The target is a hydrogenase maturation protease, or possibly one domain of it, from an unclassified member of the Elusimicrobiota. Its binding site spans several loops, a strand and nearby helical surface.

Target sequence: MNKNIVVIGAGNILLSDEGIGVHIVEELKKYESEFSGVCNISFFDTGTSYFGDMLPHNPKVNKLIIIDAVKSGQRPGDVYKLDGYKFLSSVPRSLNKLSFHDDSLLDSLKMAEFSGKLPENIVIIGIEPEKIEPGMNISKILEDKFQDYINIVVSEIKN

Starting binder, 68 residues: MKKIKIIFDKSVSEDVKELARELIKKHPNHFEKGGEVYVSQRGDEIYFIYGHRKDKITVEDAKKIVEQ

Structure prediction before any mutation:
Amino acid sequence: MNKNIVVIGAGNILLSDEGIGVHIVEELKKYESEFSGVCNISFFDTGTSYFGDMLPHNPKVNKLIIIDAVKSGQRPGDVYKLDGYKFLSSVPRSLNKLSFHDDSLLDSLKMAEFSGKLPENIVIIGIEPEKIEPGMNISKILEDKFQDYINIVVSEIKN
Amino acid sequence: MKKIKIIFDKSVSEDVKELARELIKKHPNHFEKGGEVYVSQRGDEIYFIYGHRKDKITVEDAKKIVEQ
């Protein structure tokens, strides 16, 4: 029985490294056939939104992976993995030291939870940006690590 | 040649329409999702809606991208 997995690449591709999640998902779509027979997987590149109707009602989604730029005060290019339910339980949000591209991630998760649409397994993969400025290209630091990000997400899909 | 249809909301000023056309023309591979790009404007912010994406950028920052 194959797991139903949704991978969301979020962030604004018009603002350099803020688009890193979208760029990763665009690349992963090229490898979609690699997952055939292992899982049922869907990739979405959402921009500044996170998700709305993208979590399928039937079949039920088993795992949700969200990839985004996350400022945490560490080094550019660093990768963080967050349990989505631990993130959802953070209240008030003003005490959260993580800064995503948009404050709506928590609200989006709460809306999905209220609707009964949250998968039991939610992983947020955050990537520390070097620069967030007008531009369609990621920074050299993130570009140099790009394959590492791909490998991390693939490992998470297979976990 | 990319076939990208651009749909402008009533809110979009004429100078912003031209700026959006230039931005999309320079980066067709990024905007080619489903064949259509919906563009709206709120003050100095421009919104691009296409495929599953929604992006926003200020007029001034959009000009900077076009200049690259």

The binder's fourth strand runs past target D45, T46 and T48, and its third helix rests on the target loop from P134 to M136. Between them, binder F48, D55, I57 and I65 gather around target L14. Every structure here is model-generated, and every binding effect is predicted from those structures, not measured. Each variant edits the best binder so far, called the parent.

## R53→Q

With R53→Q, predicted binding goes down. The parent's arginine, on the fourth strand, forms salt bridges with target E26 and D45. Neutral glutamine cannot make these, which may matter, though the variant's placement is too uncertain to tell.

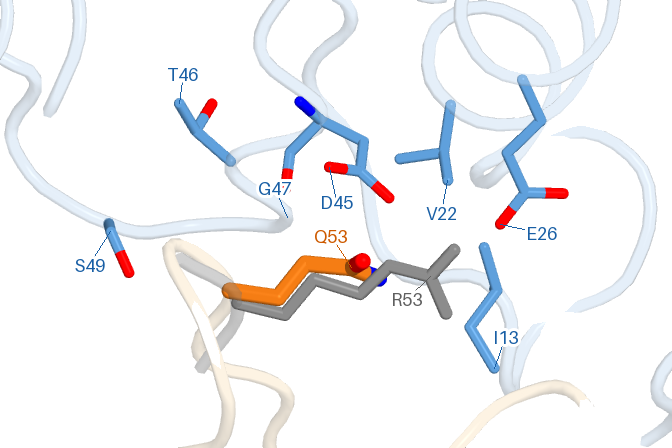
R53→Q near target E26, D45 and T46, with the old side chain gray, the new one orange and target residues blue. Each close-up shows one of several predicted models, with close polar atoms joined by dashes; the text counts only contacts that most of the models share.

## K54→L + D61→A

In the K54→L + D61→A variant, the modelled interaction is greatly weakened. Binder K54 hydrogen bonds to target T48 through its backbone, while binder D61, in the third helix, touches target P134. No reliable arrangement emerges, and the two edits cannot be separated here.

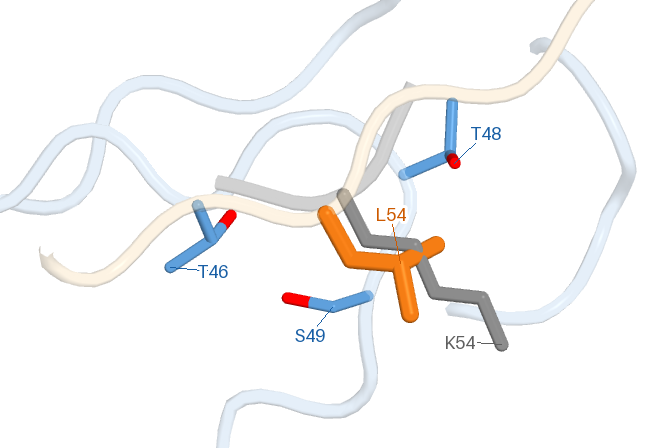
K54→L beside target T46, T48 and S49.

## D55→A + K56→E

The model suggests that D55→A + K56→E leaves affinity much higher than before. Both sit on the fourth strand. Alanine keeps the contact with target L14, plausibly sparing that greasy side chain a charged neighbor. Glutamate keeps the backbone hydrogen bond to target N12 and adds packing and a hydrogen bond with target T48.

Elsewhere, binder H30 and H52 gain hydrogen bonds, while R53 loses its bridge to target E26. The two edits share the credit, and this becomes the parent.

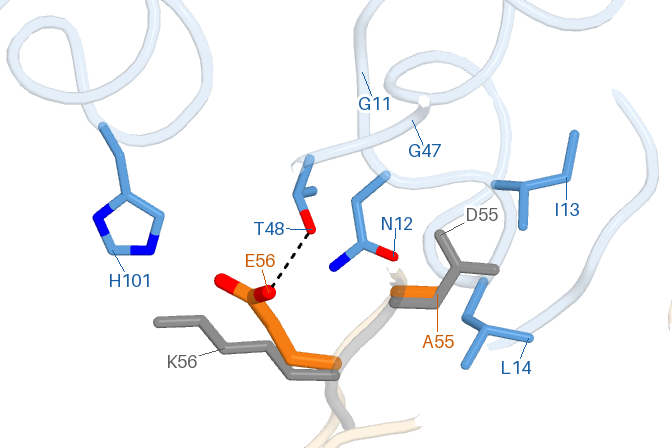
D55→A + K56→E near target N12, L14 and T48.

## R53→M

Scoring R53→M suggests essentially unchanged binding. The parent's arginine pairs with target D45 but also sits near the positive target K29. Methionine instead packs against target I13 and T46 and makes a backbone hydrogen bond with D45. Packing and relief from repulsion may offset the lost salt bridge. The parent stays.

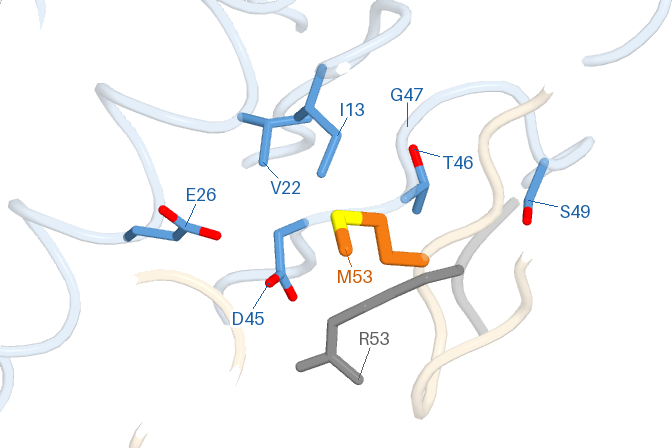
R53→M near target I13, D45 and T46.

## H27→Y

With H27→Y, predicted binding goes up. The histidine, in a binder loop, touches only target M136. Tyrosine also reaches target L14 and hydrogen bonds to the M136 backbone, and binder L23 now meets L14 too. A larger ring with a polar tip seems to suit this nonpolar patch edged by exposed backbone. The edit joins the parent.

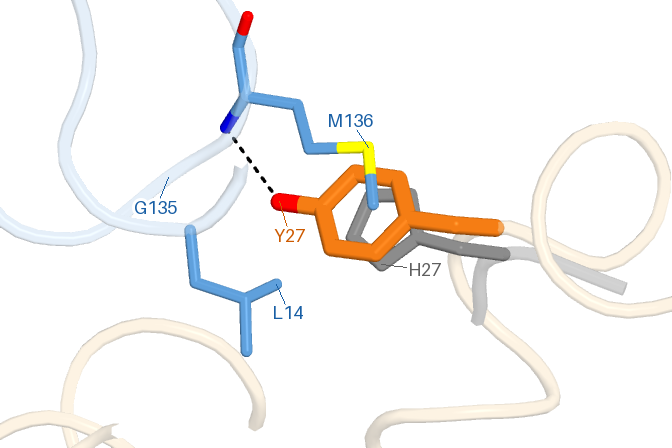
H27→Y beside target L14, G135 and M136.

## F31→I + I57→P

In the F31→I + I57→P variant, the computed interaction is far weaker, and the binder finds no dependable position. Binder F31, in the second helix, only grazes target M136, while I57 lies against target L14. Proline lacks a backbone NH and could disrupt the fourth strand, though either edit may be responsible.

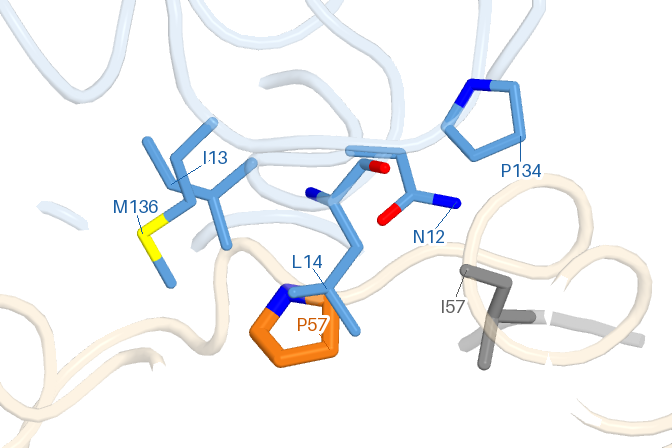
I57→P near target L14 and P134, with the variant laid onto the earlier design's pose.

## E56→Q + I57→Y

The model suggests that E56→Q + I57→Y leaves affinity much lower than before. The pair removes the carboxylate beside target T48 and puts a bulky ring where isoleucine meets target L14. Crowding is possible, but the complex is too uncertain to show it.

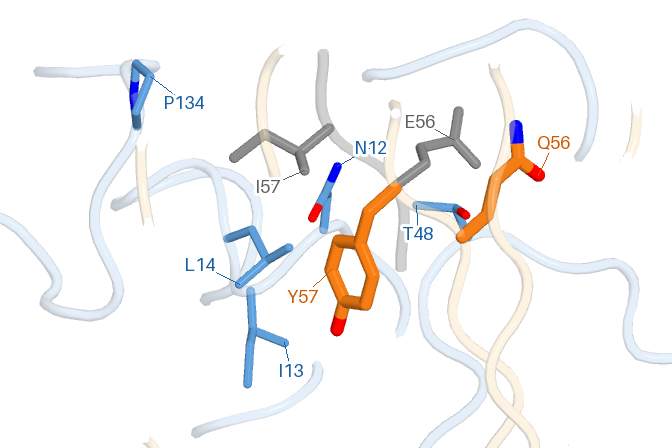
E56→Q + I57→Y near target N12, L14 and T48.

## A55→Y + E56→G

Scoring A55→Y + E56→G suggests much poorer binding. Tyrosine spreads across target N12, I13, L14 and G47, but binder L23 and Y27 lose touch with L14, as though pushed away. Glycine retains the backbone bond to target N12 and gives up the contacts with target T48. Either change could be costly.

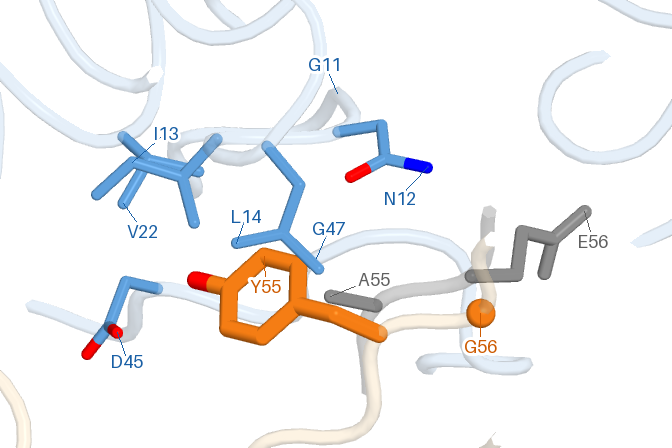
A55→Y + E56→G near target N12, I13, L14 and G47.

## K54→L + E56→Y

With K54→L + E56→Y, predicted binding drops sharply. Leucine preserves the backbone bonds to target T46, T48 and S49 but no longer packs against T48. Tyrosine trades glutamate's hydrogen bond to T48 for one to target D102. Both edits loosen contact with T48, a possible cause of the drop.

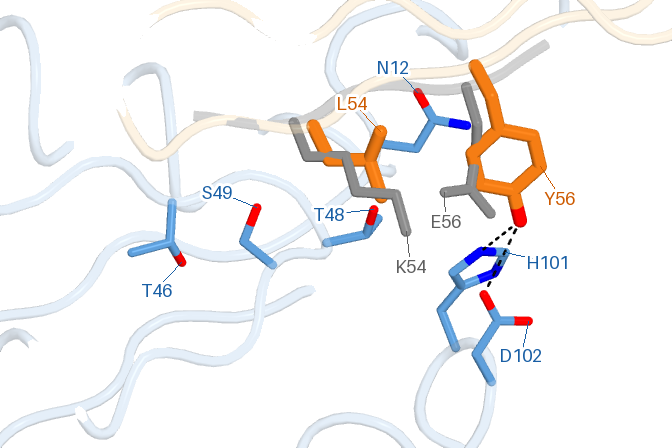
K54→L + E56→Y near target T48, S49 and D102.

## K54→L

In the K54→L variant, the modelled interaction is greatly weakened, so this edit alone is enough for a large loss. Backbone pairing with target T46 and T48 survives, but the other hydrogen bonds to T48 and S49 go, and neither binder residue 54 nor E56 packs against T48. Long, flexible lysine probably fits this polar loop better than branched leucine.

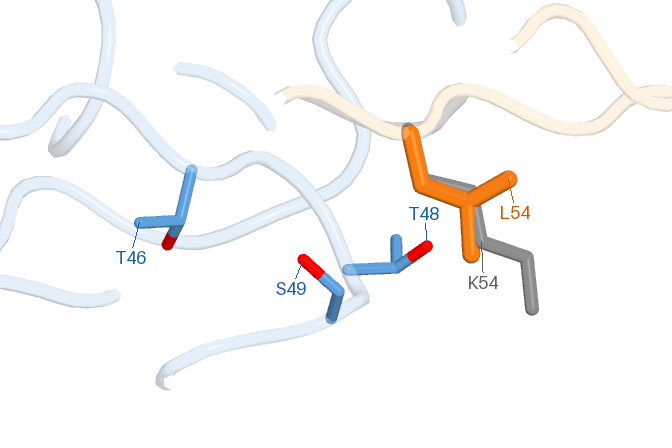
K54→L beside target T46, T48 and S49.

## H52→Y

The model suggests that H52→Y leaves affinity higher than before. In the loop preceding the fourth strand, histidine already touches target F44, T46 and M54 and hydrogen bonds to target D45 and S49. Tyrosine keeps all of this, adding packing against D45 and a hydrogen bond to target K29. Its hydroxyl can both donate and accept, which likely suits these oppositely charged neighbors. This becomes the parent.

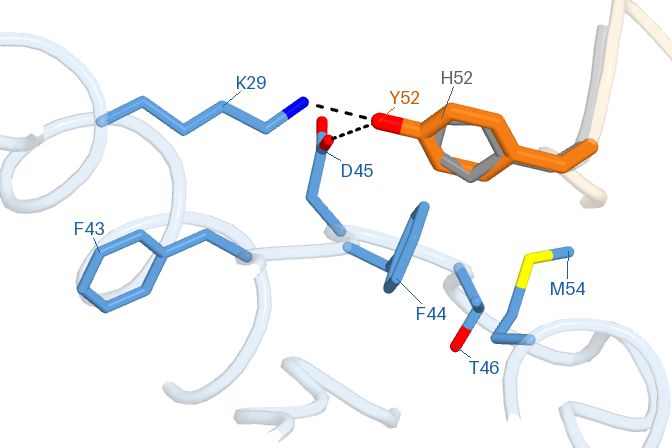
H52→Y among target K29, F44, D45 and M54.

## R53→K

Scoring R53→K suggests much poorer binding, even though lysine keeps the salt bridge with target D45. Elsewhere, binder Y27 loses its hydrogen bond to target M136, K33 its bridge to target E26, and Y52 its backbone bond to target S49. Since methionine was tolerated in an earlier parent, fit may matter more than charge here.

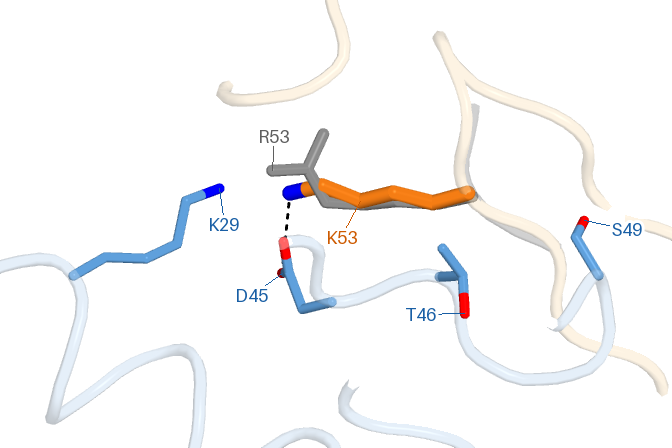
R53→K near target K29 and D45.

## R53→E + Q68→D

With R53→E + Q68→D, predicted binding falls steeply. Glutamate puts a negative charge near target E26 and D45, a likely source of repulsion, and binder Y52 loses its hydrogen bonds to target K29 and D45. At the binder's C-terminus, aspartate gives up a faint contact with target P134. Neither edit is tested alone.

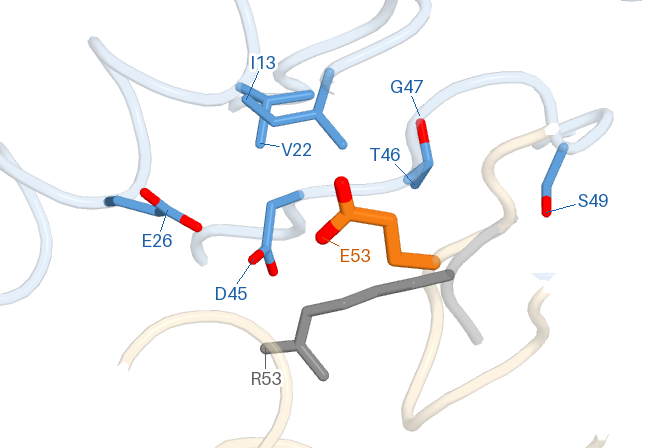
R53→E near target E26, D45 and T46.

## Y27→L + A55→G

In the Y27→L + A55→G variant, the computed interaction is far weaker, with no trustworthy binding arrangement. Leucine lacks the hydroxyl for reaching the target M136 backbone, and glycine removes the methyl group beside target L14. Both plausibly thin out the same patch.

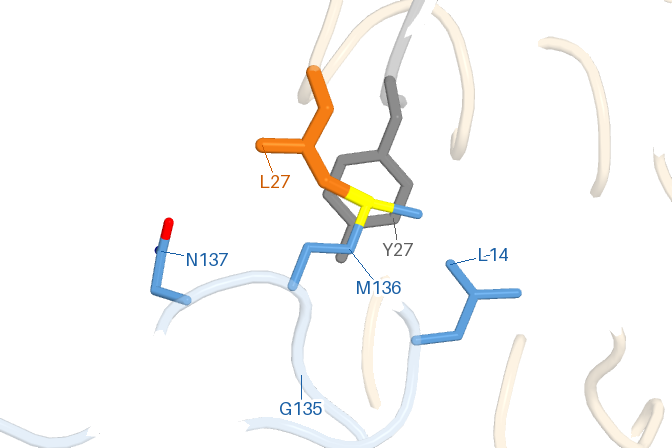
Y27→L near target L14 and M136.

## Y27→H + R53→Q

The model suggests that Y27→H + R53→Q leaves affinity much lower than before. Histidine still touches target M136 but loses the hydrogen bond there and the contact with target L14. Glutamine replaces the salt bridge to target D45 with a hydrogen bond, and binder Y52 loses its hold on D45 and K29. Earlier comparisons disfavor each of these residues, so both may contribute.

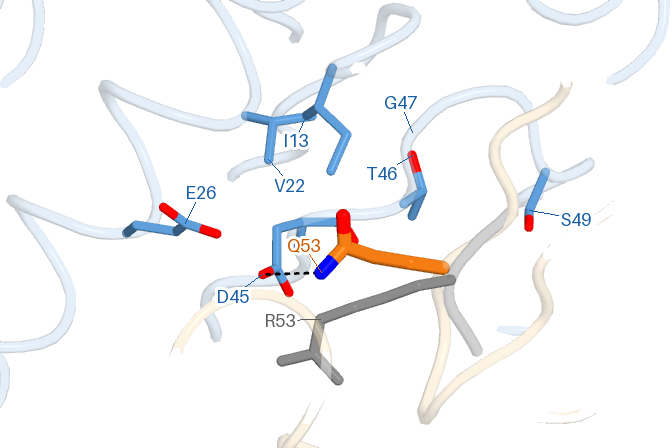
R53→Q near target E26, D45 and T46.

## A55→L

Scoring A55→L suggests much poorer binding. Leucine reaches target N12 and I13 as well as L14, but binder L23 parts from L14, and Y27 and H30 lose hydrogen bonds to target M136 and E26. This echoes tyrosine at the same position: a large side chain seems to wedge its neighbors off the target.

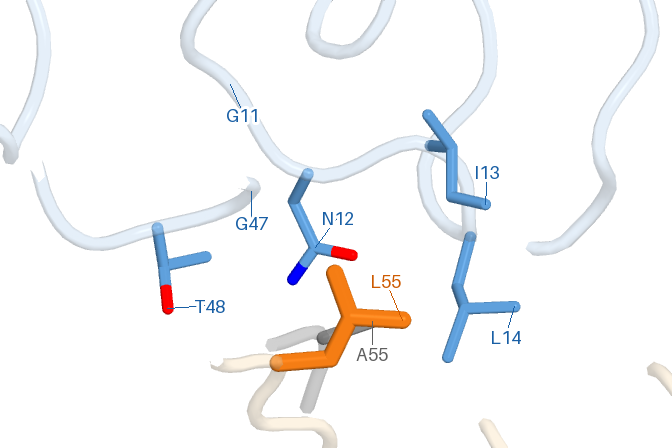
A55→L beside target N12, I13 and L14.

## F31→V

With F31→V, predicted binding goes down a long way. Phenylalanine only brushes target M136, and valine makes no lasting target contact, so direct contacts explain little. However, binder L23 and Y27 come away from target L14, and H30 from M136. The ring may support these residues from within the binder.

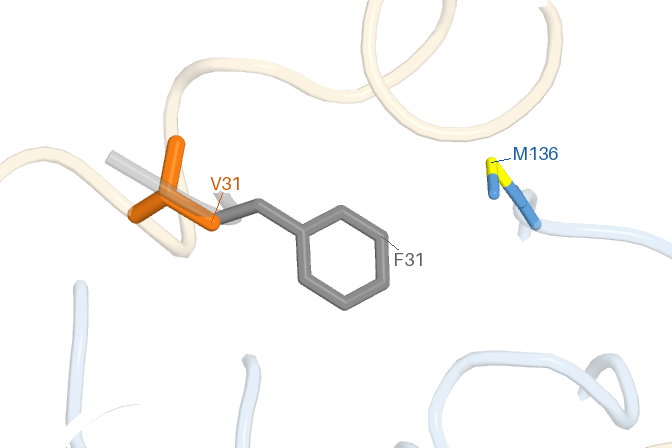
F31→V near target M136.

## What this target wants

The best design is the H52→Y variant, which also carries H27→Y, D55→A and K56→E. It is predicted to bind far better than the start, with a confidently modelled interface.

Final binder: MKKIKIIFDKSVSEDVKELARELIKKYPNHFEKGGEVYVSQRGDEIYFIYGYRKAEITVEDAKKIVEQ

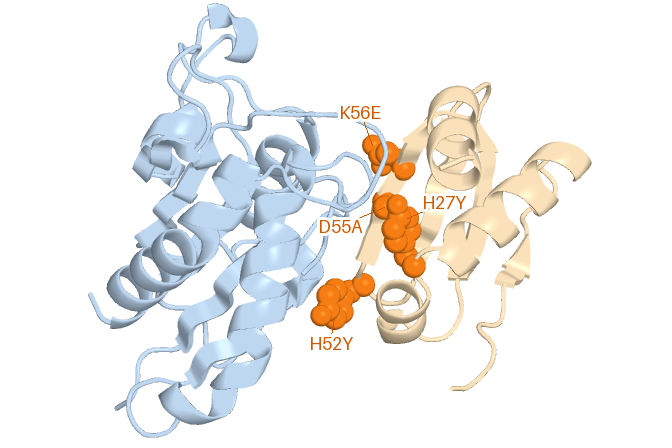
The final complex, with the target pale blue, the binder pale orange and side chains that differ from the start as orange spheres.

The predictions favor a nonpolar cluster around target L14, built from binder L23, Y27, F48, A55 and I57, with F31 apparently supporting it. They favor tyrosine at binder positions 27 and 52, where the ring packs and the hydroxyl can reach a polar partner: the target M136 backbone for the first, target K29 and D45 for the second.

Along the fourth strand, they favor backbone pairing with target T46 and T48, lysine at 54, and small alanine at 55 together with glutamate at 56. Position 53 accommodates arginine or, in the parent tested, methionine.

The predictions disfavor bulk at binder position 55, leucine at 54, valine at 31, and lysine or glutamine at 53. Glutamate at 53 and proline or tyrosine at 57 also look risky, though each appears only alongside another edit. Throughout, extra contacts at one position seem to help only when its neighbors keep theirs.